# Recognizing an exposed phenylalanine on YtrA

A phenylalanine stands out from a helix of YtrA, an HTH-type transcriptional repressor from Actinomycetota, offering a nonpolar surface amid basic and polar neighbors. An 83-residue minibinder is modelled against this site.

Target sequence: MGGEDSEAGPRLSGSPIEFRLDPSSGVPTYLQLVQQVEHALRLGYLATGDQLPKIRDVVASLAINPNTVFKAYRELETKGLAAGRPGQGTFIEATLSQVTLPELAGLRGSLLAWLATADTAGLDEDGMVALFTNVLRDFRARRPSTSRQRGGRRGAADDKRKGVA

Starting binder: PYFNIDVPSYSSFDDFFDALLDELRRVAGDEAAAAFEFFFENFDDDDDDDGDDEERRYYRRYYRRYASEFRELYDLMLDWYDA

Folding the sequences together gives this model.
């Protein structure tokens, strides 16, 4: 019926998150675990001092080899995002939040408004993803200084044309 | 138990892992330690092209020979993280 959400979210055990795997993603399993922690840190589901799921619980719930979970947790420790406390568990040591929580809530609201508009216009989920991805790519590719220089100052001293602006 | 190691005395996993390798070298020799390290660093759940490179085949016999020791090492690693 519905696929499982591949993003980590709130959980019942001693950790705020529960891992999920997407076998069709093409991303190695250990890296999916790492990325879910990073996304949870960016979205505020995990904060400094929170505990990651116990490795035994991850192994049991995902039915994967413990080496994969060790590899993921070791990578998080190497990145400085988490640290093992012997005999107690693995704990978050950093945040990846780039904006304040109110700013994130505002951005979330703007995105929800956009999604509502897209839905009304007739886009399905695939269409919404396709459009967002395309616009994001264009946004990152834009180089306004190159376009502005060519249009505003032709070969001559670029200088004093401040009066034209 | 095969190994004399004080799990709580290590404040980083990397230091703990190095100590486990030293204990394995003491108990079972350099090749067993190399095999354990190889499989720990190169295992991947997503990858079933496991069998055919010469290095993996070389170390596989040590993994079989020292299965009980390796199992204890995995339990110690789990204890370090999860207790």

The phenylalanine is the target's F70. The binder covers it with F40 from helix 2 and Y74, M77, L78 and Y81 from helix 3, while an acidic loop reaches the target's T29, N65 and T68. All structures and effects described here are computational predictions, untested by experiment. Each variant is compared with the reference, the best design up to that point.

## W80Y

W80Y is expected to enhance affinity. In helix 3, the tryptophan lies against the target's G84 and P86, with a backbone hydrogen bond to G87. Tyrosine keeps only the P86 contact but adds a hydrogen bond to the target's E77, a plausible source of the gain. The binder's Y81 also exchanges its backbone partner, G89, for T90. This variant becomes the reference.

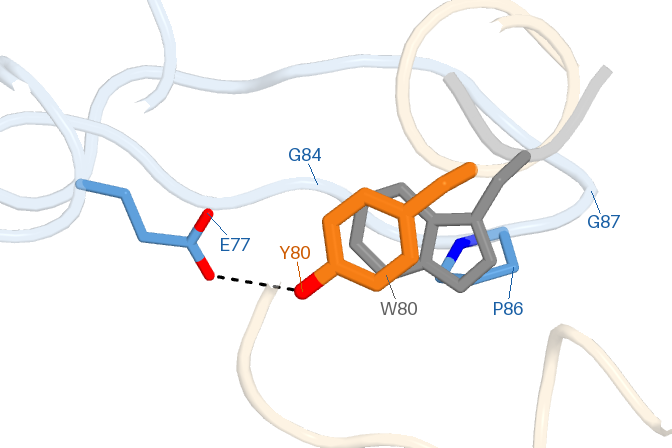
W80Y with target residues E77, G84, P86 and G87, showing the old side chain in gray, the new one in orange and the target's residues in blue. Throughout, dashed lines are the polar contacts of just the one model drawn; only those that persist from model to model count as bonds in the text.

## Y81L

With Y81L, predicted binding is much weaker. The tyrosine nestles among the target's I55, F70, Y73, G84 and T90, hydrogen-bonding to E77 and, through its backbone, to T90. The leucine variant cannot be placed reliably on the target, suggesting that this pocket needs a broad ring and that hydrophobicity alone is insufficient.

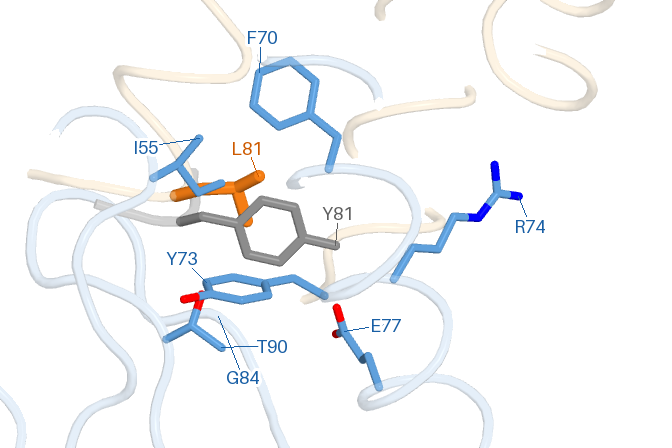
Y81L beside the target's I55, F70, Y73, E77 and T90.

## F40S/D79W

The F40S/D79W variant is a poorer predicted binder. F40 rests against the target's N67 and F70, whereas serine only grazes N67. In helix 3, D79 forms a salt bridge with the target's R56, while tryptophan merely brushes P86 and G87. Either the lost nonpolar cover or the lost charge pair could be responsible.

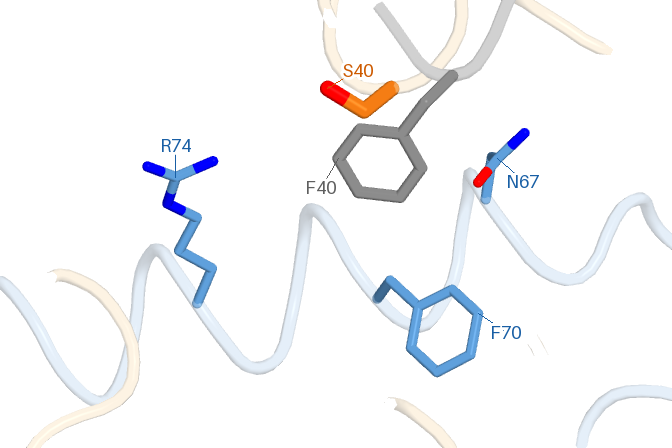
F40S with the target's N67, F70 and R74.

## Y74Q

Y74Q is expected to reduce affinity. The binder's tyrosine touches the target's F70 and N67 and hydrogen-bonds to the latter. Glutamine reaches P66 and F70 but lets go of N67, as does the binder's F40. Looser contact around that asparagine may contribute to the decline in this setting.

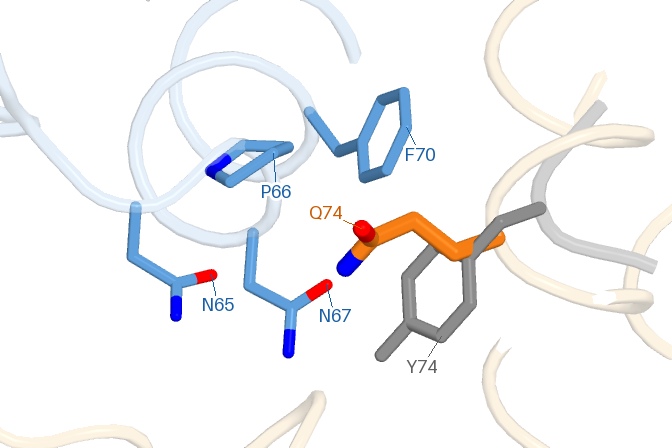
Y74Q near the target's N65, P66, N67 and F70.

## L78Q

The L78Q variant is predicted to bind more weakly. This helix 3 leucine spans the target's I55, R56 and F70, and glutamine retains only the last two. An amide is probably a poor match for the nonpolar surface between I55 and F70.

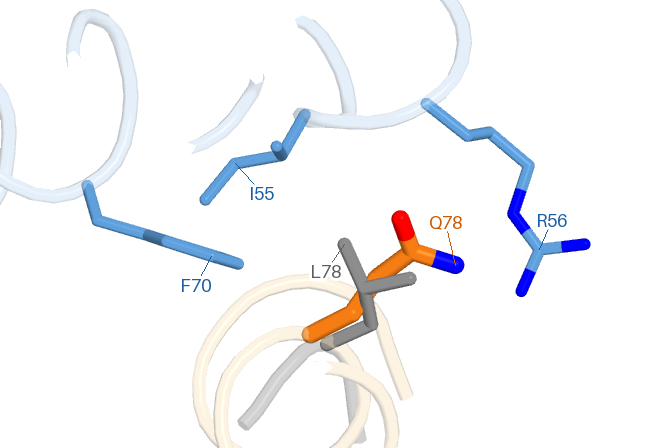
L78Q facing the target's I55, R56 and F70.

## D45V/Y74L

Together, D45V and Y74L are expected to hurt. D45, in the acidic loop, touches the target's I64 and hydrogen-bonds to T68 and the N65 backbone. Valine, which has no polar side-chain group, makes no lasting contact. Leucine at binder position 74 keeps the target's F70 but loses N67. Both substitutions remove hydrogen bonds, and their effects cannot be separated.

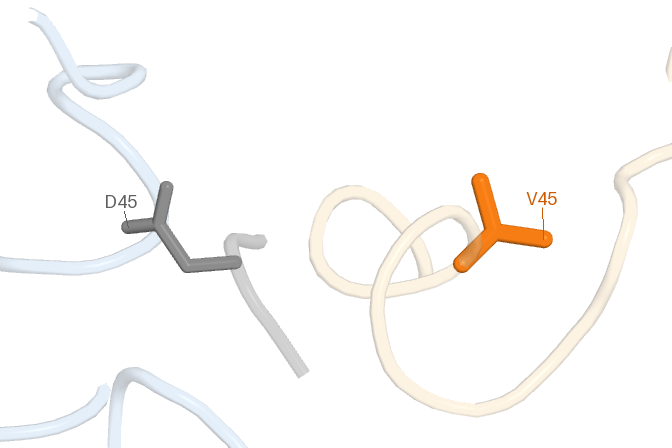
D45V with the old binder laid onto the new pose, where no target residue is close enough to be drawn.

## D82W

D82W is expected to reduce affinity sharply. Just beyond helix 3, the aspartate lies along the target's K54, I55 and R56, accepting backbone hydrogen bonds from the last two and pairing with the arginine's charge. Tryptophan moves over to G87 and Q88, and the binder's Y80 loses the target's P86. The bulky ring apparently redirects the tail.

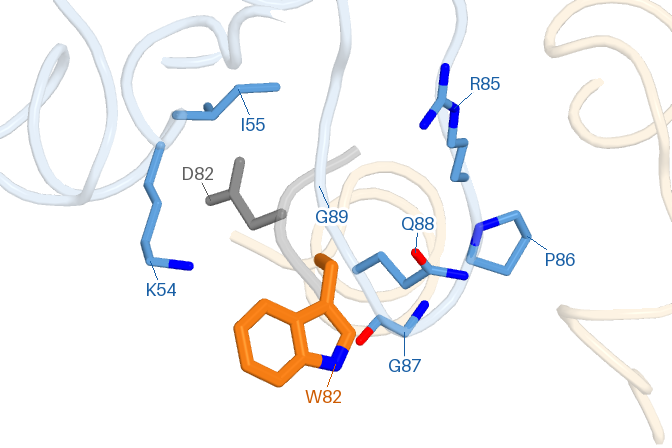
D82W with the target's K54, I55, G87 and Q88.

## D44G/D82L

Predicted binding is far weaker for D44G/D82L. In the reference, the loop residue D44 touches the target's N67 and T68 and forms a salt bridge with K71, while D82 pairs with R56. The variant removes both carboxylates and finds no dependable bound arrangement, so the damage cannot be assigned to either site.

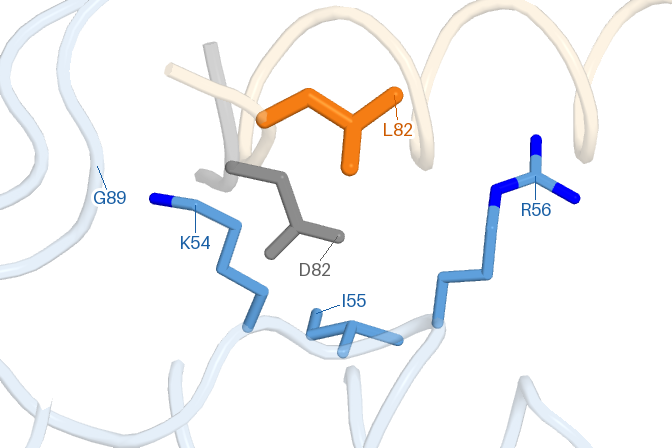
D82L beside the target's K54, I55, R56 and G89.

## V7L/D82N

V7L/D82N is also a much poorer predicted binder. V7, in an early loop, contacts the target's P86, which leucine only skims. Asparagine at 82 keeps a backbone hydrogen bond to the target's K54 but leaves I55 and R56 for G87 and Q88. The resemblance to D82W points to a displaced tail, although V7L may contribute.

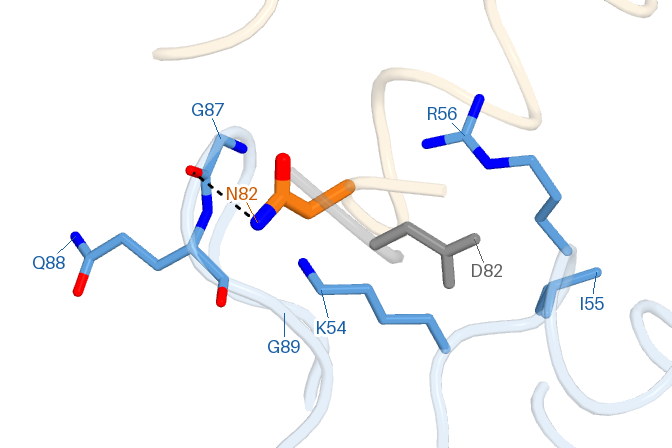
D82N among the target's K54, I55, R56, G87 and Q88.

## Y81F/D82G

The Y81F/D82G variant is predicted to bind more tightly. Phenylalanine gives up the hydrogen bond to the target's E77 but stays against I55, F70, Y73 and T90. Glycine retains only the backbone bond to K54. Elsewhere, the binder's F40 gains contact with the target's K71, and D79 gains a backbone bond to G87.

Neither the hydroxyl at 81 nor the charge at 82 is therefore indispensable. Glycine may let the tail settle where other replacements do not, but neither substitution can be credited alone. Both pass into the new reference.

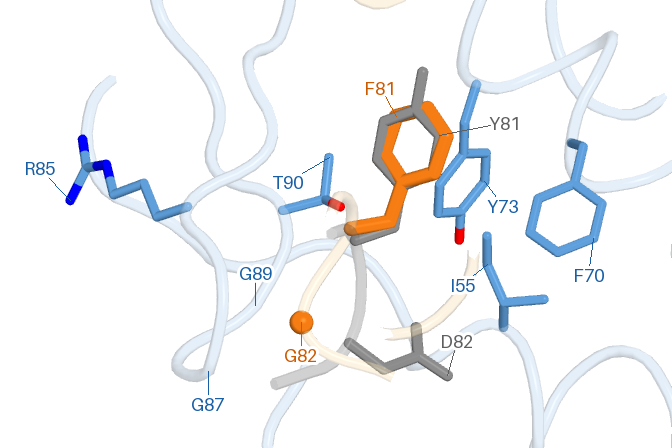
Y81F/D82G with the target's I55, F70, Y73, G87 and T90.

## E37Q/F43A

E37Q/F43A leaves predicted binding about the same. Binder position 37, in helix 2, has no persistent target contact with either residue. In the loop, F43 makes backbone hydrogen bonds to the target's N65 and N67, whereas alanine simply touches N67. New bonds from the binder's D44 to the target's T29 and Y30 may offset these losses and that of the salt bridge from E41 to the target's R74. The reference stays.

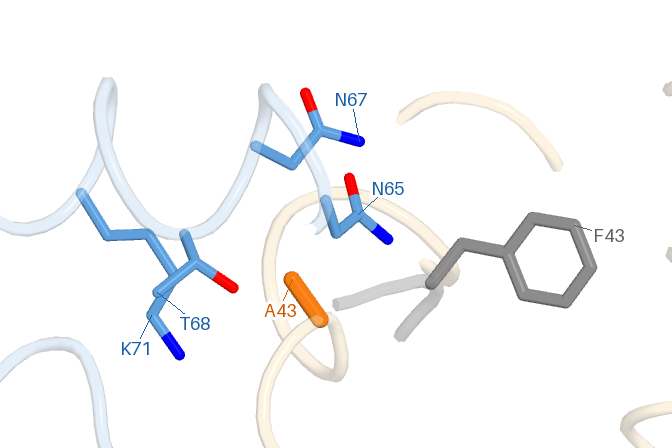
F43A near the target's N65, N67, T68 and K71.

## F43A

On its own, F43A is expected to have little effect on affinity. Alanine touches the target's N65 and N67 and forms a backbone hydrogen bond to T68. Since F43 interacts through its main chain in the reference, the ring seems dispensable. The substitution is not retained.

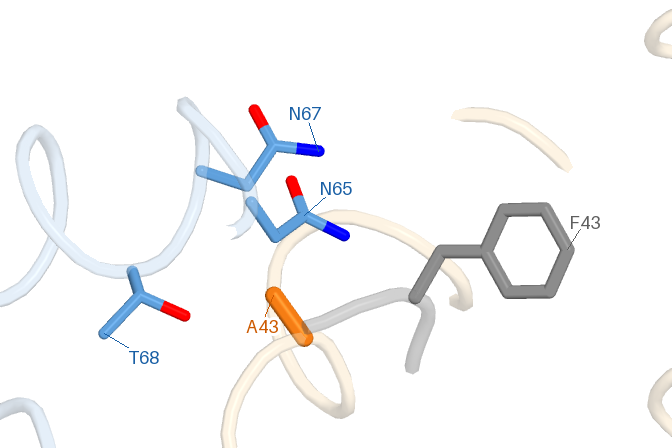
F43A with the target's N65, N67 and T68.

## F43A/D48E

Pairing F43A with D48E is expected neither to help nor to hurt appreciably. Alanine again touches the target's N67, while binder loop position 48 has no steady partner with either acid. Lengthening a side chain that does not engage the target apparently offers nothing, and the reference is unchanged.

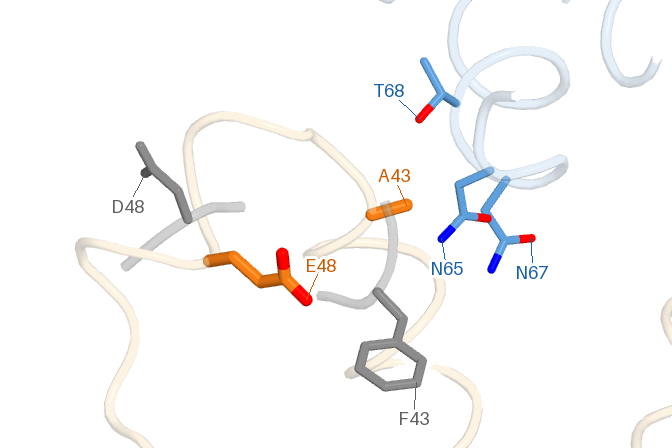
F43A/D48E with the target's N65, N67 and T68.

## Y74S

With Y74S, predicted affinity is essentially unchanged. Serine loses the hydrogen bond to the target's N67 and scarcely reaches F70, while the binder's F43 gains a backbone bond to the target's K71. The contacts do not readily explain why serine is tolerated when glutamine, in the earlier reference, is not. Tyrosine is kept, though it appears not to be essential.

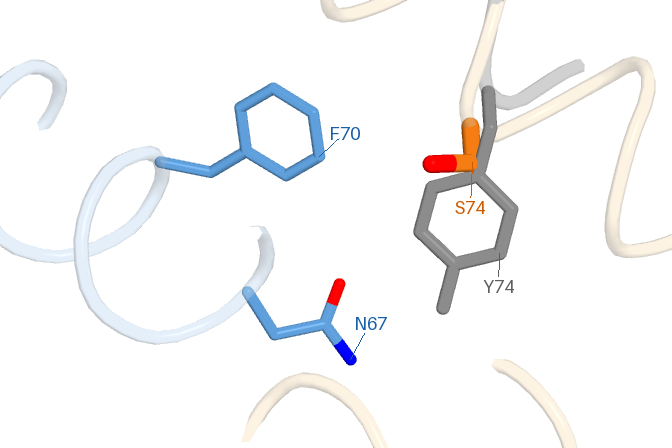
Y74S opposite the target's N67 and F70.

## F39K/Y74I

F39K/Y74I is predicted to bind more weakly. In helix 2, F39 makes a backbone hydrogen bond to the target's N67, which lysine hardly contacts. Isoleucine at 74 retains F70 but loses N67. Y74S sheds both of these N67 bonds without penalty, so the cause may lie elsewhere, perhaps in adding positive charge against a basic site or β-branching within a helix.

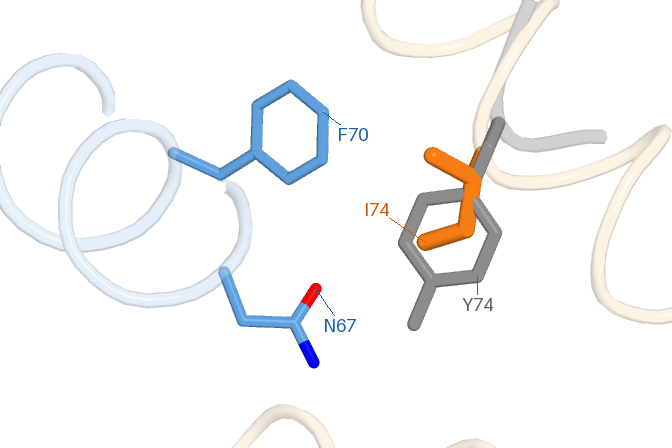
Y74I beside the target's N67 and F70.

## F13L/D79E

F13L/D79E is expected to hurt considerably. In helix 1, F13 lies against the target's R74 and makes a backbone hydrogen bond to E77; leucine touches both but loses the bond. Glutamate at 79 keeps the main-chain link to the target's G87 but lacks aspartate's side-chain bond there. Binder contacts from V7 to P86, and from F39 and F40 to N67, also disappear. These modest changes do not fully explain so large a decline.

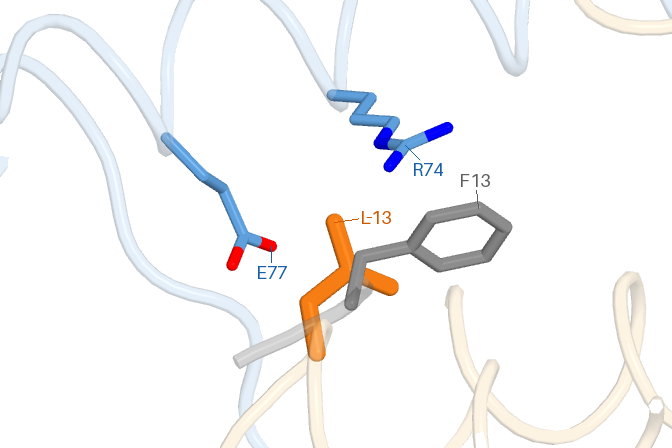
F13L against the target's R74 and E77.

## What YtrA asks of a binder

The best design carries W80Y/Y81F/D82G. It is a far better predicted binder than the start, and its interface is modelled with confidence.

Final binder: PYFNIDVPSYSSFDDFFDALLDELRRVAGDEAAAAFEFFFENFDDDDDDDGDDEERRYYRRYYRRYASEFRELYDLMLDYFGA

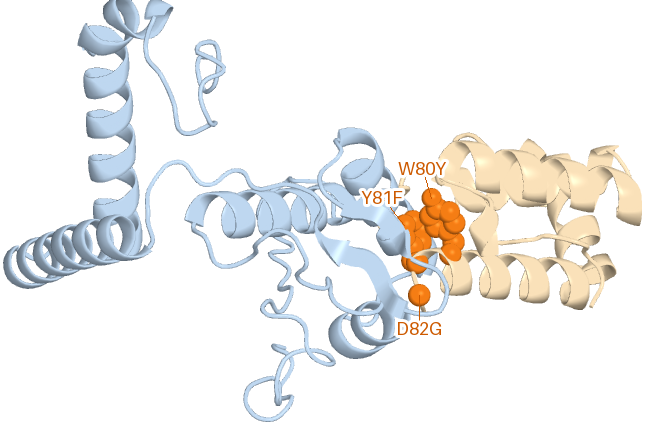
The final complex, with the target in pale blue, the binder in pale orange and side chains that differ from the start as orange spheres.

The predictions favor an aromatic ring at binder position 81, set among the target's I55, F70, Y73 and T90, with a nonpolar L78 beside it and a tyrosine at 80 reaching the target's E77. They favor glycine at 82 alongside F81, an arrangement in which the binder's A83 forms backbone hydrogen bonds with the target's I55 and R56.

On evidence from paired substitutions, they also favor keeping the binder's F13, F39 and F40, along with aspartates at 44, 45 and 79 for the target's K71, N65/T68 and G87, respectively. Binder positions 37, 43 and 48 tolerate the changes tried, and 74 accepts serine as well as tyrosine. The substitutions to avoid are leucine at 81, glutamine at 74 or 78, and tryptophan at 82, where leucine and asparagine are also suspect.